Researcher: The target is a MoaD/ThiS family protein from the TACK group: MRETIKVSIAGDDVELPANTRLSDLYDLLGFSRWEILLLINGKPCSDDRYLEEGDLITWIRITYHESPVRDG

The starting antibody Fv, numbered sequentially along its heavy (HC) and light (LC) chains, is: VH: EVQLVQSGAEVKKPGSSVKVSCKASGYTFSKRPLSWVRQAPGQGLEWMGEILALTNSKYYAQKFQGRVTITADESTSTAYMELSSLRSEDTAVYYCARLSVKLGLALDYWGQGTLVTVSS VL: NFMLTQPHSVSESPGKTVTISCTRSSGSIGDPRLQWYQQRPGSAPTTVIYRANIRPSGVPDRFSGSIDSSSNSASLTISGLKTEDEADYYCQSGDYSFSEYVFGGGTKLTVL

The predicted pose of the binder on its target:
């Protein structure tokens, strides 16, 4: 069993424990799930997804206020 | 080696716009967020916004929403910050800076800064 | 959103120790995105502490950071002060509510 895995987070190679889940990254990076959506290999994933060797982690900032434009 | 090289100083009139460039080298530009931070003379640092070119994701600080536009050209590894409706209080040095996850989301490399002077 | 409050200036003699405080107005100072930057006159900032207490490679071990949860503040401590430490120092943290980077107002360190 590997004790650590290497993933890429926003262009940095980072070693993490092999049992790291996506939800752990929110706490590690200091992100709020209300403001940030973490992506694994460009895709949203469930919180309990374990990270794997070679995963590419990026994020998008959530724009939670999207009002319809009335003058359109 | 990582470098961020910015365009030269500019003098602008109130009400006009300025566009500052930041050319990146020594790393994969598209995969790493790049921020813009300004500093008025004798004042502190103020974050303006960021871009991640890979996903074309942009975010602007609330104070600048509606006046700032941040863009990137992957083919030249160059980011741009445009600030419109300039006022005298926009006189500042404007920095680009890249984000480092290894350094706990600190900004690890900064451009040399671009002085923008807004005067009549 | 929150503010980070720093003393405007501090001074101390070479060889002595100085501490610069950074107090967070709301939310926890223990946020893992707490950084300290040094800015010498005419230069861009450089990172001297990240994640509250970790030094980047090349930063002398006389620079240290700490957290005091009871006062909701962070501290940058510089021991064995040298004249080259004369600079402005900024703390910085993130704010999930705004998804913004927040800087403290900065502290001018004078080494006399």
């Amino acid at each position: 069993m590997r004790e650590t895995i290497k993933v890429s987070i926003a262009g940095d190679d980072v070693e993490l424990p092999a049992n790291t889940r996506l939800s752990d990254l929110y706490d590690l990076l200091g992100f709020s799930r209300w403001e940030i959506l973490l992506l694994i290999n460009g895709k949203p994933c469930s919180d309990d997804r374990y990270l794997e060797e070679g995963d590419l982690i990026t994020w998008i900032r959530i724009t939670y206020h999207e009002s319809p434009v009335r003058d359109g | 080696e990582v470098q961020l090289v910015q365009s030269g100083a500019e003098v602008k009139k109130p009400g006009s716009s300025v566009k500052v460039s930041c050319k990146a080298s020594g790393y994969t530009f598209s995969k790493r967020p790049l921020s813009w931070v300004r500093q008025a003379p004798g004042q502190g640092l103020e974050w303006m916004g960021e871009i991640l070119a890979l996903t074309n994701s942009k975010y602007y600080a609330q104070k600048f929403q509606g006046r700032v536009t941040i863009t990137a050209d992957e083919s030249t590894s160059t980011a741009y910050m445009e600030l419109s409706s300039l006022r005298s209080e926009d006189t500042a040095v404007y920095y680009c800076a890249r984000l480092s996850v290894k350094l706990g989301l600190a900004l690890d490399y900064w451009g040399q800064g671009t002085l923008v002077t807004v005067s009549s | 959103n929150f503010m980070l409050t720093q003393p405007h200036s501090v001074s101390e003699s070479p060889g002595k120790t100085v501490t610069i405080s950074c107090t967070r107005s709301s939310g926890s100072i223990g946020d893992p995105r707490l950084q300290w930057y040094q800015q010498r006159p005419g230069s861009a900032p450089t990172t001297v502490i990240y994640r509250a207490n970790i030094r980047p490679s090349g930063v002398p071990d006389r620079f240290s950071g700490s957290i005091d949860s009871s006062s909701n503040s962070a501290s940058l401590t510089i021991s064995g002060l040298k004249t080259e430490d004369e600079a402005d120092y900024y703390c910085q943290s993130g704010d999930y509510s705004f998804s913004e980077y927040v800087f403290g107002g900065g502290t001018k360190l004078t080494v006399l």

Modeller: All structures and binding effects here are computed, not measured.

Researcher: The first round is LC D31->S/P32->K. The aspartate has no stable contact, and the proline grazes target G30. Is binding predicted to drop?

Modeller: No, it's predicted to rise, and both substitutions stay. LC K32 bonds to target D27 through a salt bridge and its backbone, and rests on G30; LC R51 gains a hydrogen bond to target L28's backbone. Charge pairing probably helps, though neither substitution is isolated.

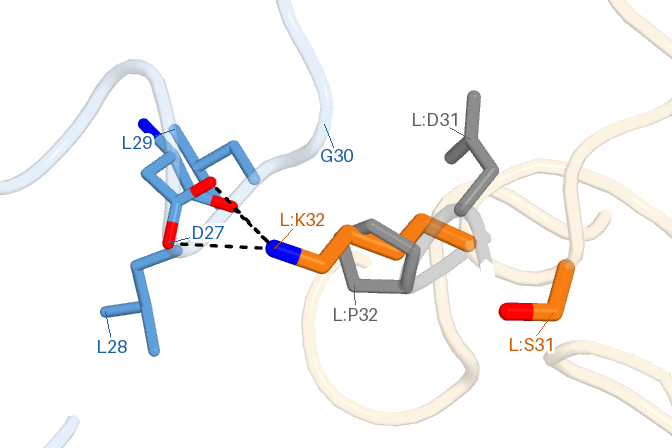
LC D31->S/P32->K near target D27 to G30, with old side chains gray, new ones orange and the target blue. Only one of the repeated predictions is pictured each time, with dashes for its possible hydrogen bonds; the text goes by what most predictions agree on, which may be fewer bonds.

Researcher: HC L105 lies against target F31 and W59; LC S97 skims E35. Does predicted binding survive HC L105->F/LC S97->R intact?

Modeller: No, it weakens. The phenylalanine adds target L29 and the arginine brushes I62 and Y64, but the D27 salt bridge and HC L99's contact with W59 disappear. The ring may crowd its neighbours.

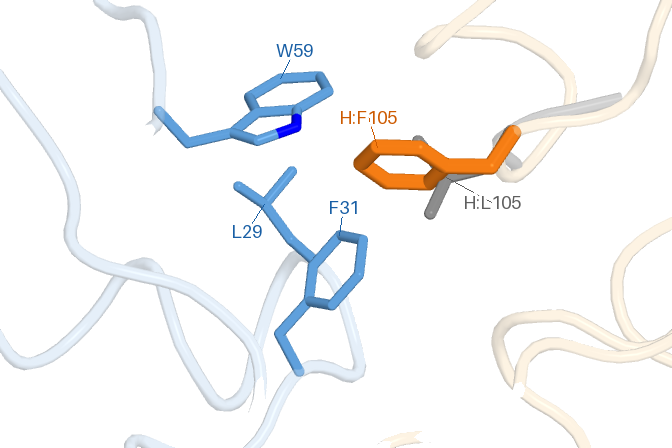
HC L105->F beside target L29, F31 and W59.

Researcher: HC R32 bonds to target G11's backbone and salt-bridges D12. Is predicted binding lower or higher after HC R32->Y?

Modeller: Lower. Tyrosine hydrogen-bonds to both, but apparently cannot replace the charge pairing.

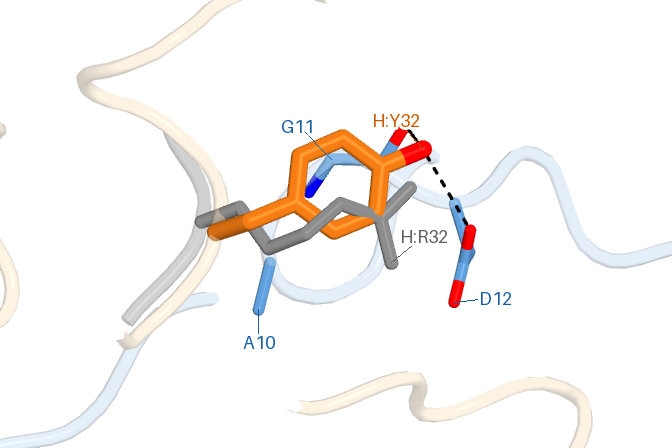
HC R32->Y beside target A10, G11 and D12.

Researcher: HC Y59 touches target I60 and bonds to R61's backbone; HC K102 bonds to D12 and D13. Would HC Y59->D/K102->Y bind less well than the running best?

Modeller: Yes, far less well, by prediction. The aspartate salt-bridges target R61 and the tyrosine meets V14, but the binder shifts. The lost hydrogen bonds may help position it.

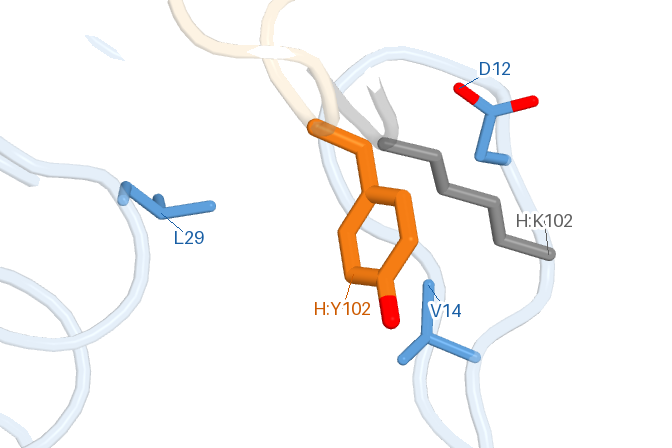
HC K102->Y near target D12, V14 and L29, with the old binder laid onto the new pose.

Researcher: HC L105 touches target F31 and W59; LC Y96 touches F31, E35, I36 and R61. Does HC L105->R/LC Y96->S tighten or loosen the modelled complex?

Modeller: It tightens it, and both are kept. The arginine retains target F31 and W59 and hydrogen-bonds to the backbones of L29 and G30, while the serine touches only E35. Arginine's nonpolar stem and polar tip plausibly suit this spot, though the serine may contribute.

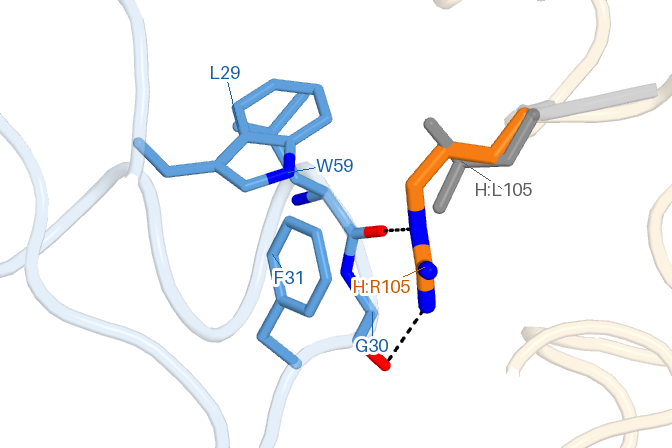
HC L105->R among target L29, G30, F31 and W59.

Researcher: HC Y59 bonds to target R61's backbone, and LC F98 rests on E66. Judge HC Y59->F/LC F98->S: does predicted binding drop?

Modeller: Yes, sharply. In a shifted pose, HC F59 touches target I36 and R61, and LC S98 only grazes S32 and E35. Losing either the HC hydroxyl or the LC ring could be responsible.

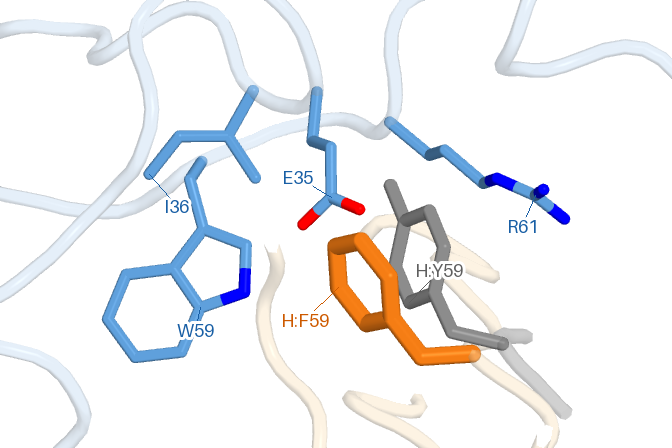
HC Y59->F near target E35, I36, W59 and R61, with the old binder laid onto the new pose.

Researcher: HC S57 brushes target I60 and V69; LC R33 bonds to G30's backbone and salt-bridges E35. Assume HC S57->Y/LC R33->D is introduced. Is binding predicted to drop?

Modeller: Yes, steeply, and no reliable arrangement emerges. Reversing the charge beside target E35 is a likely cause, though the tyrosine's bulk could matter.

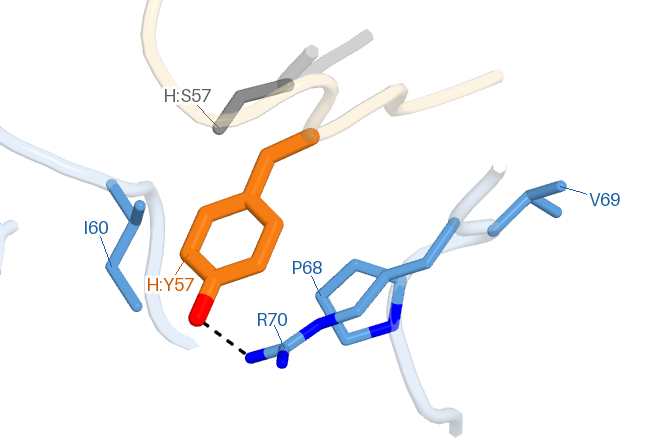
HC S57->Y near target I60, P68, V69 and R70.

Researcher: HC R32 holds target G11 and D12, while HC T55 skims D71. Does predicted binding survive HC R32->Y/T55->V intact?

Modeller: No, it weakens greatly. The valine settles against target T58 and I60, but the pose moves and the D12 salt bridge goes, probably a costly loss again.

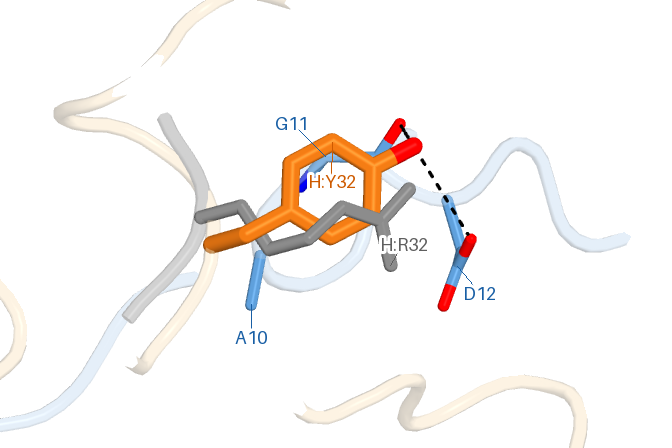
HC R32->Y with target A10, G11 and D12.

Researcher: HC L54 grazes target L56 and T58; LC E100 salt-bridges R61. Is predicted binding lower or higher after HC L54->I/LC E100->D?

Modeller: Much lower. The binder shifts, the isoleucine finds no lasting contact, and the aspartate hardly reaches target R61. It may be too short for the bridge.

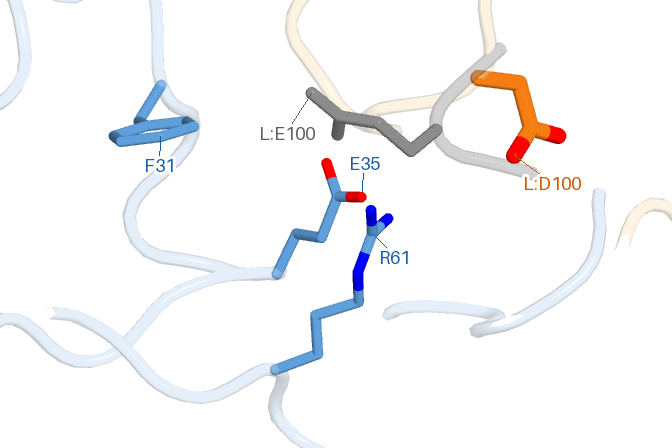
LC E100->D near target F31, E35 and R61.

Researcher: HC N56 rests on target D71. Would HC N56->K bind less well than the running best?

Modeller: No, about as well in the prediction, and it isn't kept. The lysine has no stable partner, suggesting that contact matters little.

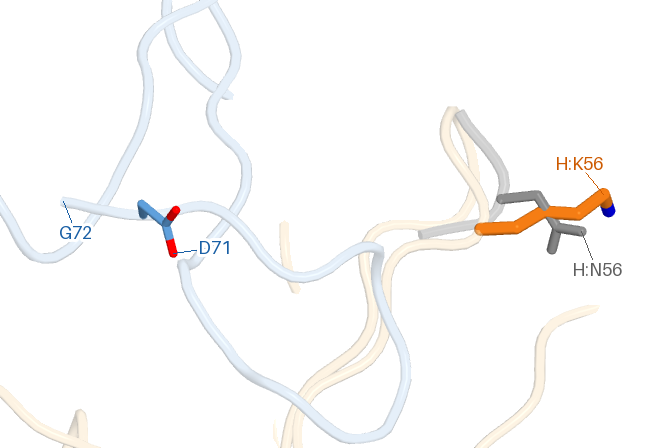
HC N56->K near target D71 and G72.

Researcher: HC K31 shares a backbone hydrogen bond with target G11 and touches L56; LC F98 touches E66. Does HC K31->F/LC F98->R tighten or loosen the modelled complex?

Modeller: It loosens it greatly. Without a trustworthy pose, contacts can't say which substitution is responsible.

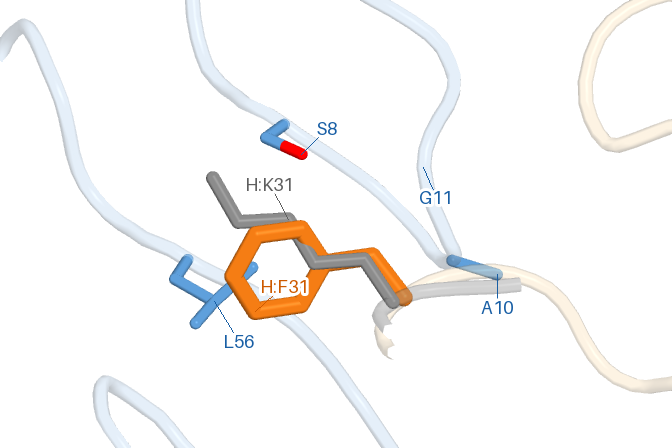
HC K31->F near target S8, A10, G11 and L56, laid onto the earlier design's pose.

Researcher: HC R32 still holds target G11 and D12. Judge HC R32->Y alone on this running best: does predicted binding drop?

Modeller: Yes, this time severely, leaving no dependable pose. That reinforces the inference that target D12 needs a positive partner.

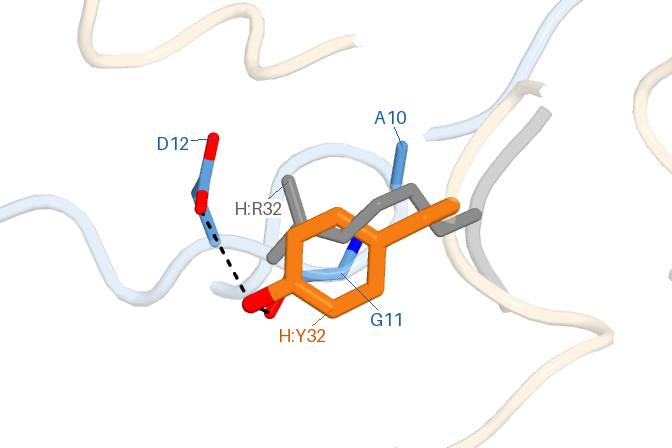
HC R32->Y alongside target A10, G11 and D12.

Researcher: LC G94 has no lasting target contact. With LC G94->D, is binding predicted to drop?

Modeller: No, it's predicted to rise, so the aspartate stays. It sits near the like-charged target E35, which doesn't explain the gain. The benefit may be indirect: LC S97 gains a backbone hydrogen bond with target Y64, and LC S99 meets R61.

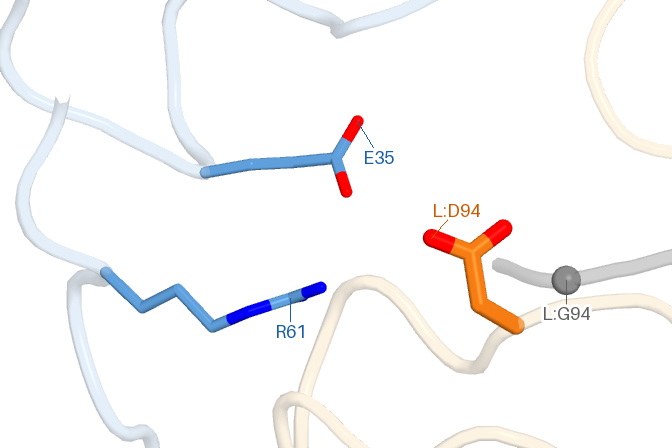
LC G94->D near target E35 and R61.

Researcher: HC S100 skims target D12, and LC F98 now lies against Y64. Does predicted binding survive HC S100->H/LC F98->Q intact?

Modeller: No, it weakens drastically, and the binder can't be placed with confidence. Lost aromatic packing or crowding near target D12 might explain it.

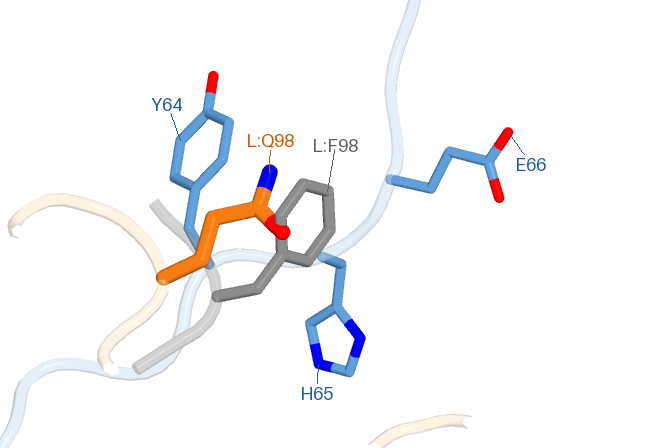
LC F98->Q near target Y64, H65 and E66, laid onto the earlier design's pose.

Researcher: HC P33 sits on target A10. Is predicted binding lower or higher after HC P33->Y?

Modeller: Essentially the same, so proline stays. Tyrosine adds packing on target W59 and a bond to its backbone, but hydrogen bonds to R61 and Y64 vanish elsewhere, perhaps cancelling the gain.

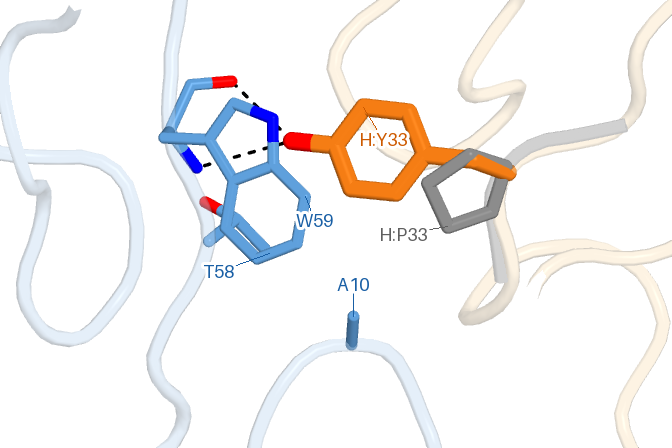
HC P33->Y beside target A10, T58 and W59.

Researcher: Which design is best overall?

Modeller: The one carrying HC L105->R and LC D31->S/P32->K/G94->D/Y96->S, with a confidently modelled interface and far better predicted binding than the start: VH: EVQLVQSGAEVKKPGSSVKVSCKASGYTFSKRPLSWVRQAPGQGLEWMGEILALTNSKYYAQKFQGRVTITADESTSTAYMELSSLRSEDTAVYYCARLSVKLGRALDYWGQGTLVTVSS VL: NFMLTQPHSVSESPGKTVTISCTRSSGSIGSKRLQWYQQRPGSAPTTVIYRANIRPSGVPDRFSGSIDSSSNSASLTISGLKTEDEADYYCQSDDSSFSEYVFGGGTKLTVL

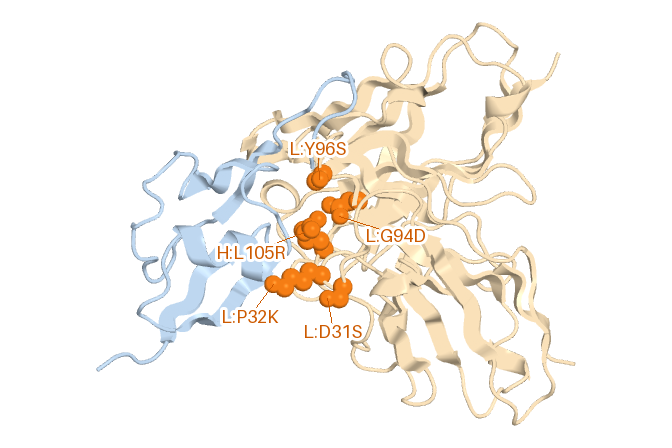
The final complex, target pale blue and binder pale orange, with changed side chains as orange spheres.

Researcher: What does this target want from a binder?

Modeller: The predictions favor long, positive side chains facing its acids and exposed backbone: HC R32 at target D12, LC K32 at D27, LC R33 at E35, and HC R105 at L29 and G30. They favor keeping nonpolar HC L99 and V101 on target W59, HC K102's hydrogen bonds to D12 and D13, and HC E50 and Y59 at R61. In LC, they favor aspartate at 94 and, on evidence from paired substitutions only, serine at 96, an aromatic at 98 and glutamate at 100.

They argue against tyrosine at HC 32 and, less certainly, phenylalanine at HC 105 or an acid at LC 33. Extra aromatic contact brings no predicted gain here when existing salt bridges or hydrogen bonds are lost with it.